The site on MaoC domain protein dehydratase posed a mixed chemical problem. Aromatic rings and prolines, many of them on loops, lay beside a strand with available backbone groups and among several polar and charged side chains. A binder had to cover nonpolar surface while keeping those polar groups paired or in water. Nothing was tested in the laboratory: all structures and effects on binding were computed.

Target sequence: MSDVRSIALDEMEIGLSAEAVRTVTEEDLDMFAKVSGDYNPVHMDEEFARATPFRGRIAHGALVASYISGVLGNQLPGPGAIFLGLNMRFFHPTRIGDEVRTRVEVKSVDLKSRKAVMDCTCYVGDKLTMQAEAEVMVRKRHRKAGD

Starting minibinder, 94 residues: SGITEEEKEELIELIDAMEFHFKKGQETQALEAALKMPPLIFKAEGDLDFLEIVLKRILKILEKYGGENEYFKLMVEWLKEMLEKVKEKKKAQS

Modelled complex:
């Protein structure tokens, strides 16, 4: 709590970045299906998925995309940021057991609108699994000292 | 077990959507259409003439537009294997 810090609008510099790592679990797919309503058997039924091109279950693309929300909300800009948009592309399937490294980087900042554009990537090992451009609204600095 | 006429229409619409999105440079939307196809393709295994037509069309589109994206490469390999099996089954039935 006392160490939690958000990056204020005037601290948002082009090139600033943050990363997080999450391993995809079977439980994650179950929970994501429940909250999203997406029960496509390519994600949920190993026997079905084994007969598809993927030869086994793959994670929901949106589950992997949600890791971007985690980095934006927890780290950069962090608490107080409002997620406005996400434009994404997928390049490789992500599987149960994969360790996903998610990185966001500040691409541009508009001080008037309080919006930032973030370059986002997800990797498993050296494979780029998805790339996205996120738009966020960034909180202004707290007005305690320096009004 | 089998594909209804409505489901055949749905599969054709997905194929049309995938091609349309590729032509517009909208690869993610093309992928979304492609990922919805396998359940309908499996249902189509009960109609080998229809299945052969759609597999050939999907392959033509993916080989033209799919490039190096791993999702599409995996689909091309899978569809080629399936098409070979369909051709052999049809020959055995005639």
């Amino acid at each position: 709590m006392s160490d939690v810090r958000s990056i204020a609008l005037d601290e948002m510099e082009i090139g600033l970045s943050a990363e997080a790592v999450r391993t995809v679990t079977e439980e994650d797919l179950d929970m994501f299906a429940k909250v999203s309503g997406d029960y496509n058997p390519v994600h949920m039924d190993e026997e079905f998925a084994r007969a598809t091109p993927f030869r086994g279950r793959i994670a929901h693309g949106a589950l992997v995309a949600s890791y971007i929300s985690g980095v934006l909300g927890n780290q950069l800009p962090g608490p107080g940021a409002i997620f406005l948009g996400l434009n994404m592309r997928f390049f490789h399937p992500t599987r149960i057991g994969d360790e996903v490294r998610t990185r966001v980087e500040v691409k541009s900042v508009d001080l008037k609108s309080r919006k930032a554009v973030m370059d986002c990537t997800c990797y498993v090992g050296d494979k780029l699994t998805m790339q996205a451009e996120a738009e966020v609204m960034v909180r202004k600095r707290h007005r305690k000292a320096g009004d | 077990s089998g594909i209804t006429e409505e489901e055949k229409e749905e599969l054709i619409e997905l194929i049309d959507a995938m091609e349309f999105h590729f032509k517009k440079g909208q690869e993610t939307q093309a992928l979304e259409a492609a990922l919805k196809m396998p359940p309908l393709i499996f249902k189509a295994e009960g109609d080998l003439d229809f299945l052969e037509i759609v597999l050939k069309r999907i392959l033509k589109i993916l080989e033209k537009y799919g490039g190096e994206n791993e999702y599409f490469k995996l689909m091309v390999e899978w569809l080629k294997e399936m098409l070979e099996k369909v051709k052999e089954k049809k020959k055995a039935q005639s």

The starting binder met the target through helix 2, helix 4 and the loop leading into helix 4. Each trial applied its edits to the best design so far and was compared with that design.

Trial 1 made the edits E27Y/E70Q. Binder Glu27 had formed a salt bridge with target Arg89, while Glu70 lay against target His92 and shared a backbone hydrogen bond with Phe91. Predicted affinity decreased, and the starting design was retained. The variant could not be placed reliably on the target. Loss of the charge pair was a plausible cause, although the two edits were not separated.

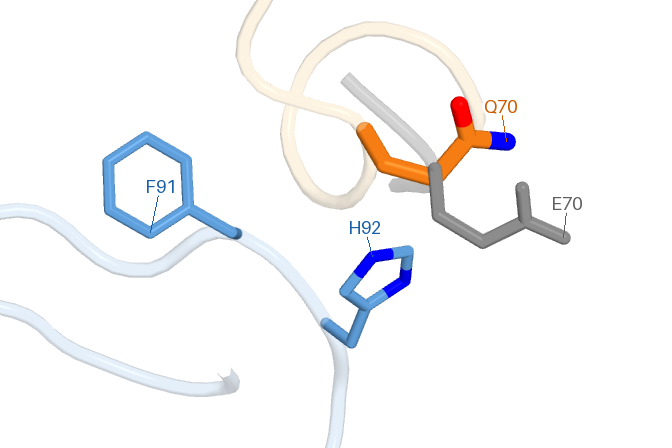
E70Q near target Phe91 and His92, with the old side chain gray, the new one orange and target residues blue. Only one of the repeated predictions is pictured each time, with dashes for its possible hydrogen bonds; the discussion ignores those that don't recur across predictions.

In trial 2, L31H/L35N changed two leucines on binder helix 2. Leu31 had only grazed target Phe90, whereas Leu35 rested against Phe54. The variant came out far behind in the prediction and was dropped. Its binding geometry was uncertain, but polar side chains probably made poor partners for these rings, which offer little to replace hydrogen bonds with water.

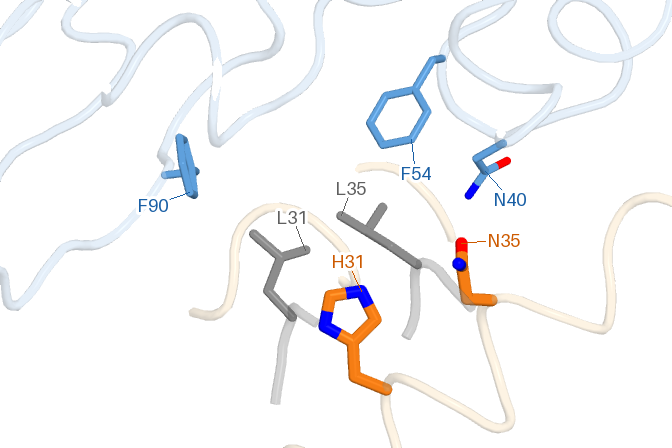
L31H/L35N with target Asn40, Phe54 and Phe90.

Trial 3 introduced M75Y/W78V on helix 4. Both original residues had contacted target Pro53, and Trp78 also touched Thr52 and hydrogen-bonded to the Ala51 backbone. Predicted affinity decreased sharply, and neither edit was kept. No dependable pose emerged. Valine has neither the broad face nor the side-chain donor of tryptophan, and a rigid tyrosine may also have fitted poorly in place of methionine.

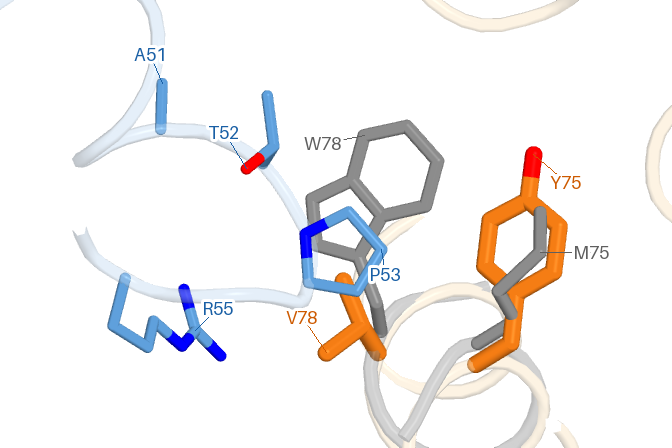
M75Y/W78V laid onto the earlier design's pose, beside target Ala51, Thr52, Pro53 and Arg55.

Trial 4 combined T28I/E70T. Binder Thr28 had hydrogen-bonded to the backbone of target Met88 and touched Phe90, while Glu70 met target Phe91 and His92. This pair came out behind the starting design in the prediction. Its contacts could not be assigned with confidence. Isoleucine lacks the threonine hydroxyl, so the target strand may have lost a polar partner, though the edit at position 70 could also have contributed.

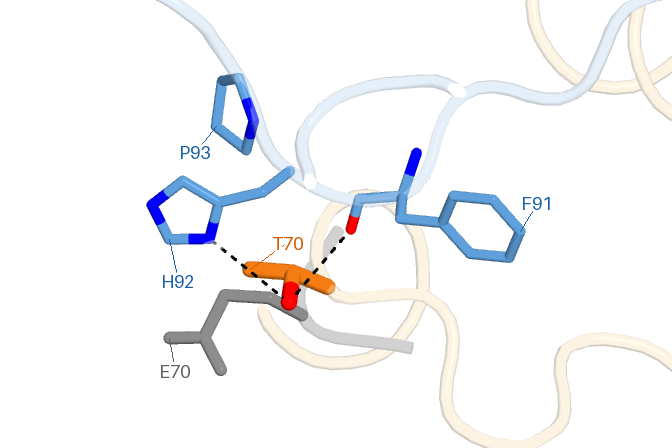
E70T beside target Phe91, His92 and Pro93.

The edits in trial 5 were T28N/P38F. Binder Thr28 had engaged target Met88 and Phe90, and Pro38 had made only marginal contact with Thr52. Predicted affinity increased greatly, making this the best design so far. Asn28 preserved the hydrogen bond to the Met88 backbone and the contact with Phe90, while Phe38 settled against target Phe48, Thr52, Pro53 and Phe54. Covering this largely nonpolar patch offered a likely explanation, but neither edit was tested alone.

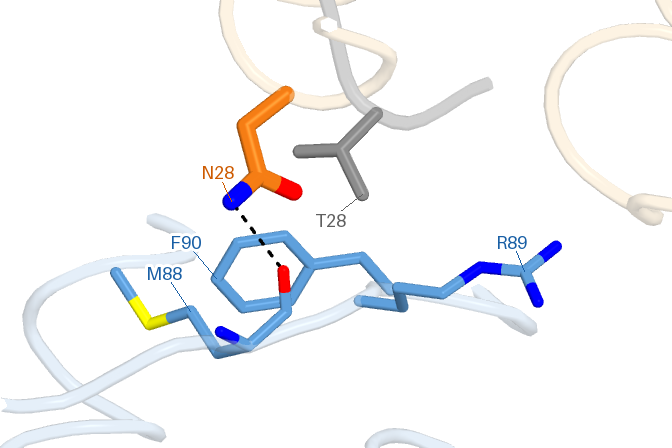
T28N alongside target Met88, Arg89 and Phe90.

Trial 6 applied F42L/L48P to the new design. Binder Phe42 had covered target Phe48, Ala51 and Thr52; binder Leu48, in helix 3, had no persistent target contact. The prediction put the variant behind, and it was set aside. Leu42 reached only Ala51, which also gained a contact from binder Trp78, and Pro48 stayed out of the interface. Reduced coverage by leucine or a helix disturbed by proline could each have been responsible.

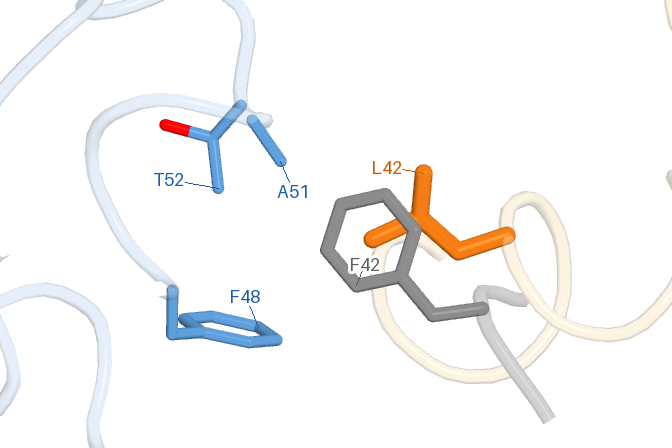
F42L with target Phe48, Ala51 and Thr52.

Trial 7 tested P39F/Y71L. Binder Pro39 had touched target Pro41 and Phe48, and Tyr71 had sat among target Phe54, Phe90, Phe91, His92 and Pro93. A large decrease in predicted affinity followed, so the edits were discarded. The complex was too uncertain to interpret. Phenylalanine may have been too bulky at position 39, and leucine may have filled the tyrosine's space less well.

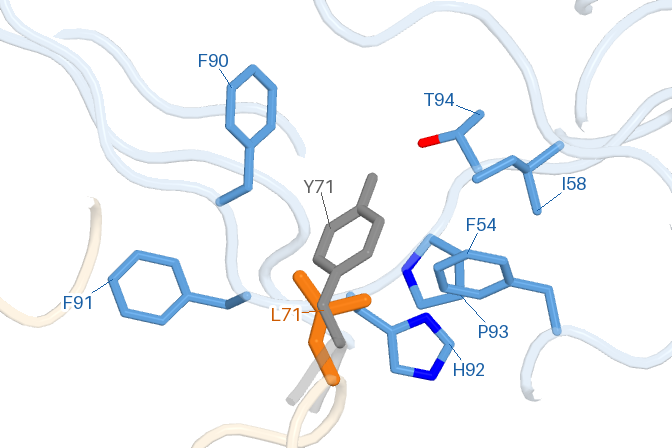
Y71L among target Phe54, Ile58 and Phe90 through Thr94.

In trial 8, F42R/M75R replaced binder Phe42, which had contacted target Phe48, Ala51 and Thr52, and Met75, which had lain over target Pro53 and Phe54. The variant came out far behind the best design so far in the prediction. It had no well-defined position on the target. Both arginines would have brought charge to mostly nonpolar surface, where shedding water was probably costly.

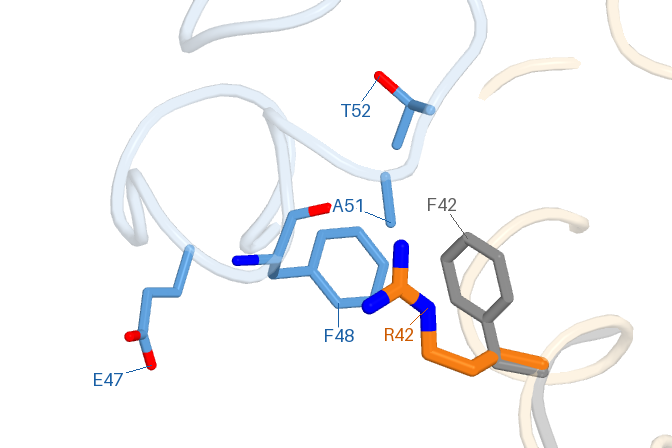
F42R superimposed on the earlier design's pose, near target Glu47, Phe48, Ala51 and Thr52.

Trial 9 made the single edit Y71R, at the binder residue that spanned target Phe54 and the stretch from Phe90 to Pro93. Predicted affinity decreased steeply, and tyrosine stayed. Although no trustworthy pose was obtained, the loss could be assigned to this one substitution. A flexible, charged chain was presumably a poor substitute for a flat ring in such hydrophobic surroundings.

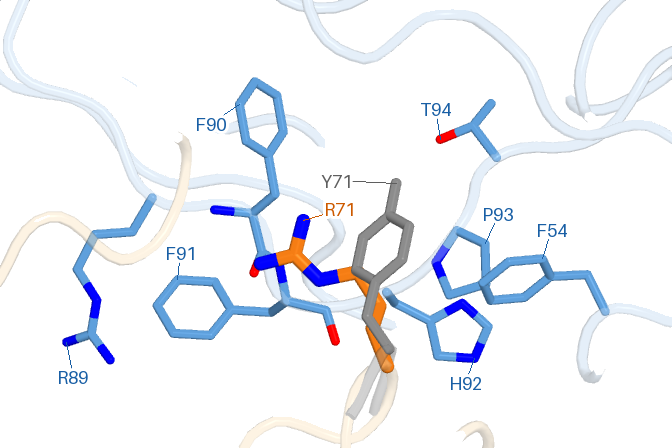
Y71R laid onto the earlier design's pose, with target Phe54 and Arg89 through Thr94.

Trial 10 paired N69W/Y71V. Asn69, in the binder loop, had hydrogen-bonded to the backbone of target Phe90 and touched Phe91, close to the rings surrounding binder Tyr71. The pair came out behind in the prediction and was not kept. Trp69 lay along target Arg89, Phe90 and Phe91 without that hydrogen bond. Val71 touched only Phe54 and Phe91, forming a backbone hydrogen bond with the latter, and binder Glu70 lost contact with Pro93. The new interactions may have partly offset the missing tyrosine ring.

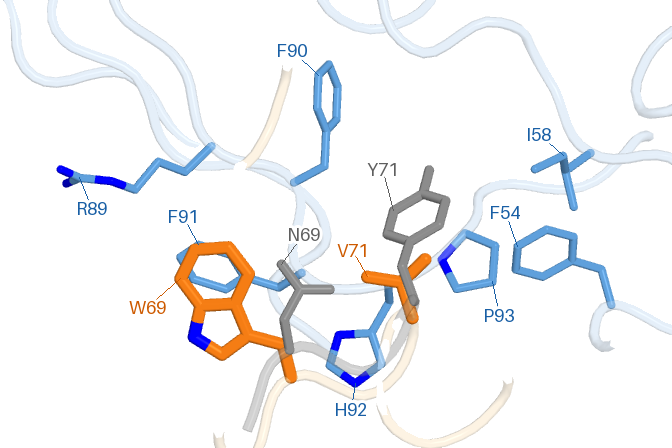
N69W/Y71V with target Phe54, Ile58 and Arg89 through Pro93.

Trial 11 made the single edit L74V on helix 4, where binder Leu74 had touched target Phe54 and Pro93. Predicted affinity increased, and the variant became the best design so far. Val74 kept the contact with Phe54 and met Pro53 in place of Pro93. The shorter, still nonpolar side chain may have fitted this loop more comfortably, though the exchange of contacts did not itself explain the gain.

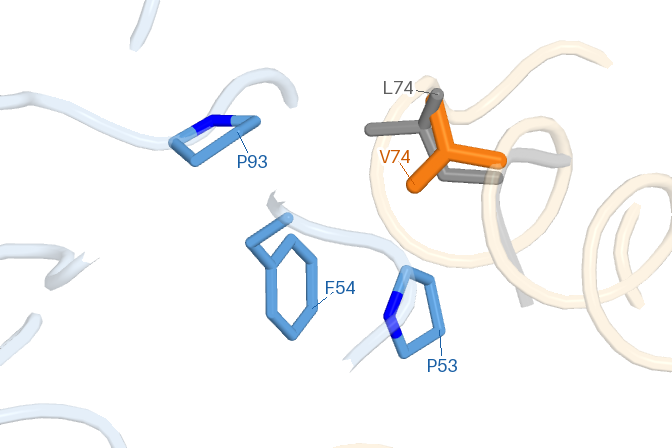
L74V beside target Pro53, Phe54 and Pro93.

Trial 12 introduced F42Q/Y71N. Binder Phe42 had covered target Phe48, Ala51 and Thr52, and Tyr71 had contacted target Phe54 and Phe90 through Pro93. The prediction placed this variant far behind, and it was dropped. Gln42 retained only Phe48, and Asn71 only His92. Binder Phe38 also lost target Phe54, and Glu70 lost Pro93, suggesting that replacing both rings with amides loosened the neighbouring packing too.

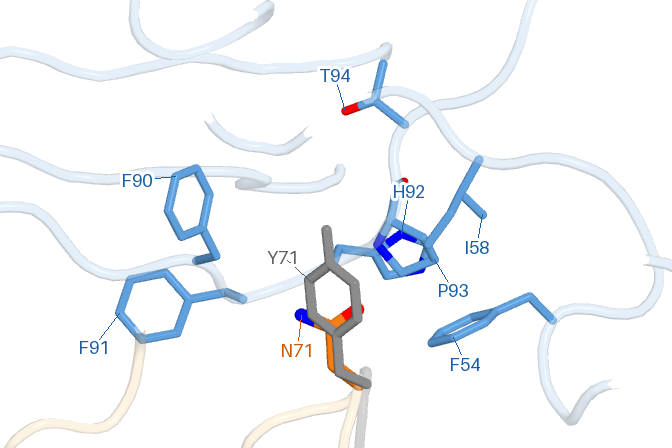
Y71N amid target Phe54, Ile58 and Phe90 through Thr94.

Trial 13 changed the same two binder rings, with the same original contacts, through F42L/Y71L. Predicted affinity again decreased greatly, and both rings were retained. Leu42 touched only target Phe48, whereas Leu71 kept all of the tyrosine's partners. Binder Leu31 gained contact with target Phe90, and Glu70 lost Pro93. Hydrophobicity alone seemed insufficient for this pair of positions; leucine can reach the same neighbours as a ring while covering less of them.

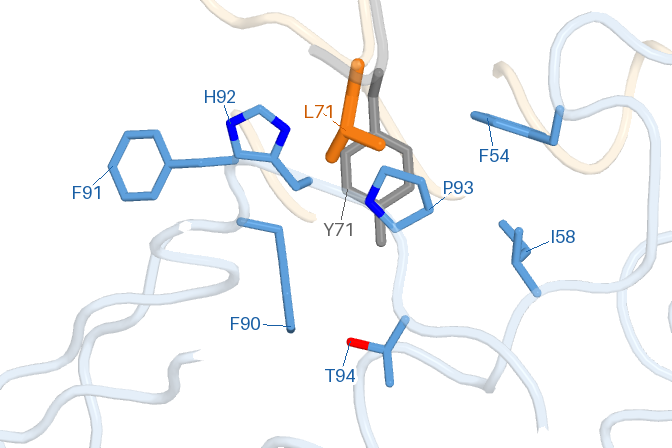
Y71L with target Phe54, Ile58 and Phe90 through Thr94.

In trial 14 the edits were N28S/F38T. Binder Asn28 had bonded to the target Met88 backbone and touched Phe90, while Phe38 had covered target Phe48, Thr52, Pro53 and Phe54. The variant came out far behind in the prediction and was not carried forward. Its placement remained unresolved. Threonine was probably too small to span the patch, and serine may have been less well positioned to bond with the strand.

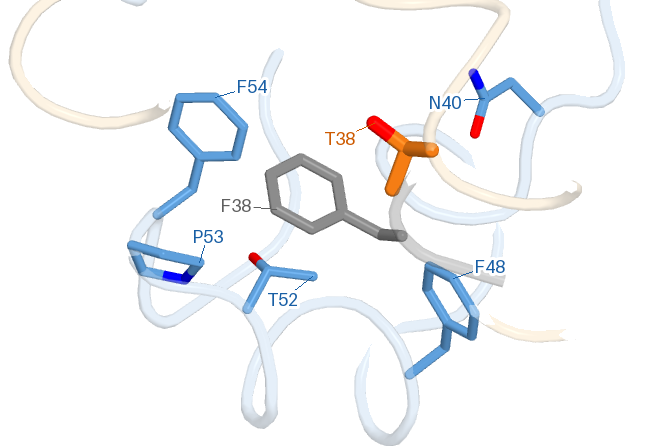
F38T near target Asn40, Phe48, Thr52, Pro53 and Phe54.

Trial 15 tested F42Y/E81M. Binder Phe42 had met target Phe48, Ala51 and Thr52, and Glu81 had formed a salt bridge with target Arg55. Predicted affinity decreased by a wide margin, leaving the best design so far unchanged. Tyr42 contacted only Phe48, and Met81 merely brushed Arg55. The added hydroxyl may have displaced the ring, but its effect could not be separated from that of the lost salt bridge.

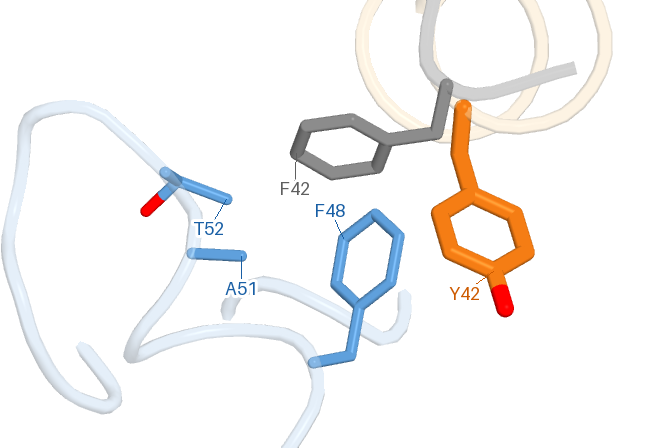
F42Y beside target Phe48, Ala51 and Thr52.

Trial 16 applied K36N/P39A to helix 2. Binder Lys36 had made glancing contact with target Asn40, and Pro39 had rested against Phe48. This variant came out ahead in the prediction and became the best design so far. Asn36 hydrogen-bonded to Asn40, while the backbone of binder Leu35 gave up its bond to that residue. Ala39 kept the Phe48 contact. The new polar pairing, a more regular helix without proline, or both may have helped.

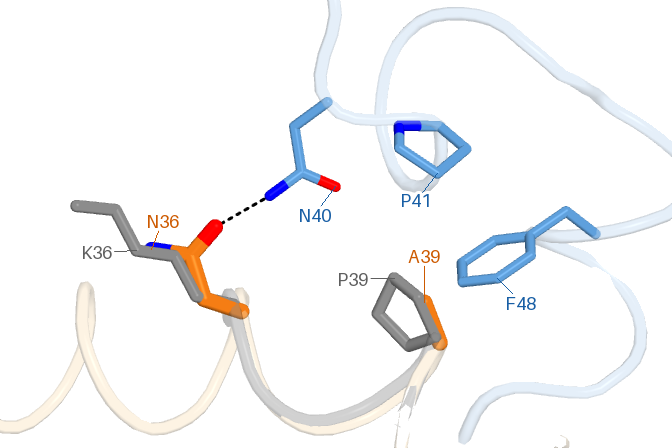
K36N/P39A with target Asn40, Pro41 and Phe48.

Trial 17 combined L31V/E70D. Binder Leu31 had lightly touched target Phe90; Glu70 had contacted target His92 and Pro93 and paired with the Phe91 backbone. Predicted affinity decreased, and the edits were not adopted. Val31 made no lasting target contact. Asp70 kept the backbone bond and the His92 contact and added a hydrogen bond to His92, but no longer reached Pro93. Binder Met75 also lost target Phe54. The lost packing may have outweighed the extra bond.

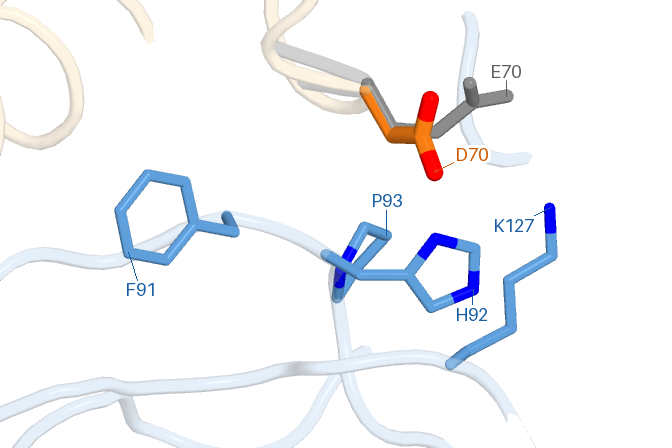
E70D near target Phe91, His92, Pro93 and Lys127.

Trial 18 introduced F42W/M75Y. Binder Phe42 had lain against target Phe48, Ala51 and Thr52, and Met75 against Pro53 and Phe54. The pair came out far behind in the prediction and was discarded. No reliable arrangement of the complex was found. Either bulkier side chain could have crowded the surface that the original residue had fitted.

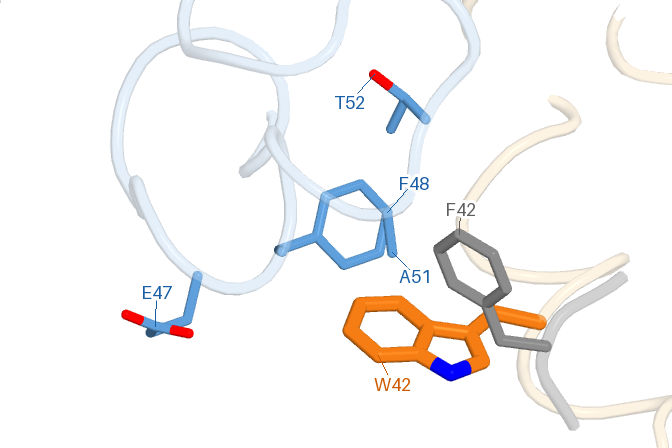
F42W with target Glu47, Phe48, Ala51 and Thr52.

The best design overall came from trial 16 and carried T28N/K36N/P38F/P39A/L74V. It came out far ahead of the starting design in the prediction, and its interface was modelled with confidence.

Final sequence: SGITEEEKEELIELIDAMEFHFKKGQENQALEAALNMFALIFKAEGDLDFLEIVLKRILKILEKYGGENEYFKVMVEWLKEMLEKVKEKKKAQS

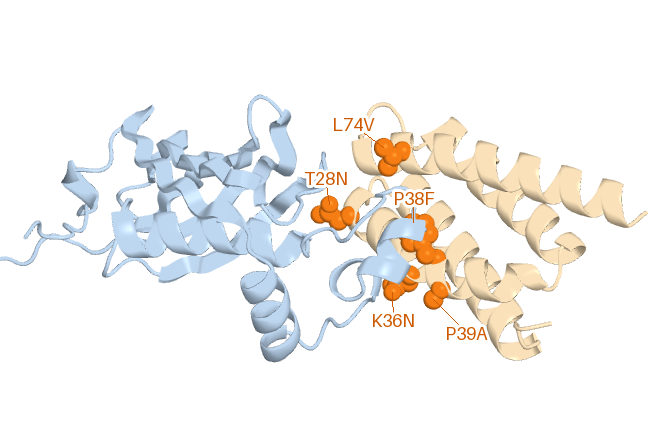
The final complex, with the target pale blue, the binder pale orange and side chains that differ from the start as orange spheres.

Taken together, the predictions favored a binder that covered the target's rings and prolines with closely fitted aromatic side chains. Binder Phe38 and Phe42 shared the patch around target Phe48 and Thr52, Tyr71 bridged target Phe54 and Phe90 through Pro93, and Trp78 lay over target Thr52 and Pro53 while bonding to the Ala51 backbone. Aliphatic residues filled in around them: Leu35 and Met75, together with the smaller Ala39 and Val74. Only the preferences for valine over leucine at position 74 and tyrosine over arginine at position 71 rested on single edits.

Around this core, the favored design matched polar groups to specific partners. Binder Asn28, Asn69 and the backbone of Glu70 bonded to the target backbone at Met88, Phe90 and Phe91, respectively, and Asn36 met target Asn40. Binder Glu27 and Glu81 paired with target Arg89 and Arg55. Binder Glu32 remained close to the like-charged target Asp38, a possible repulsion that no trial examined.

The predictions disfavored variants that put charged or polar side chains on the nonpolar patches, shrank the binder's interface rings, enlarged positions 39, 42 or 75, or removed a salt bridge. They favored aromatic coverage of the right size, supported by nonpolar neighbours and bordered by hydrogen bonds and complementary charges.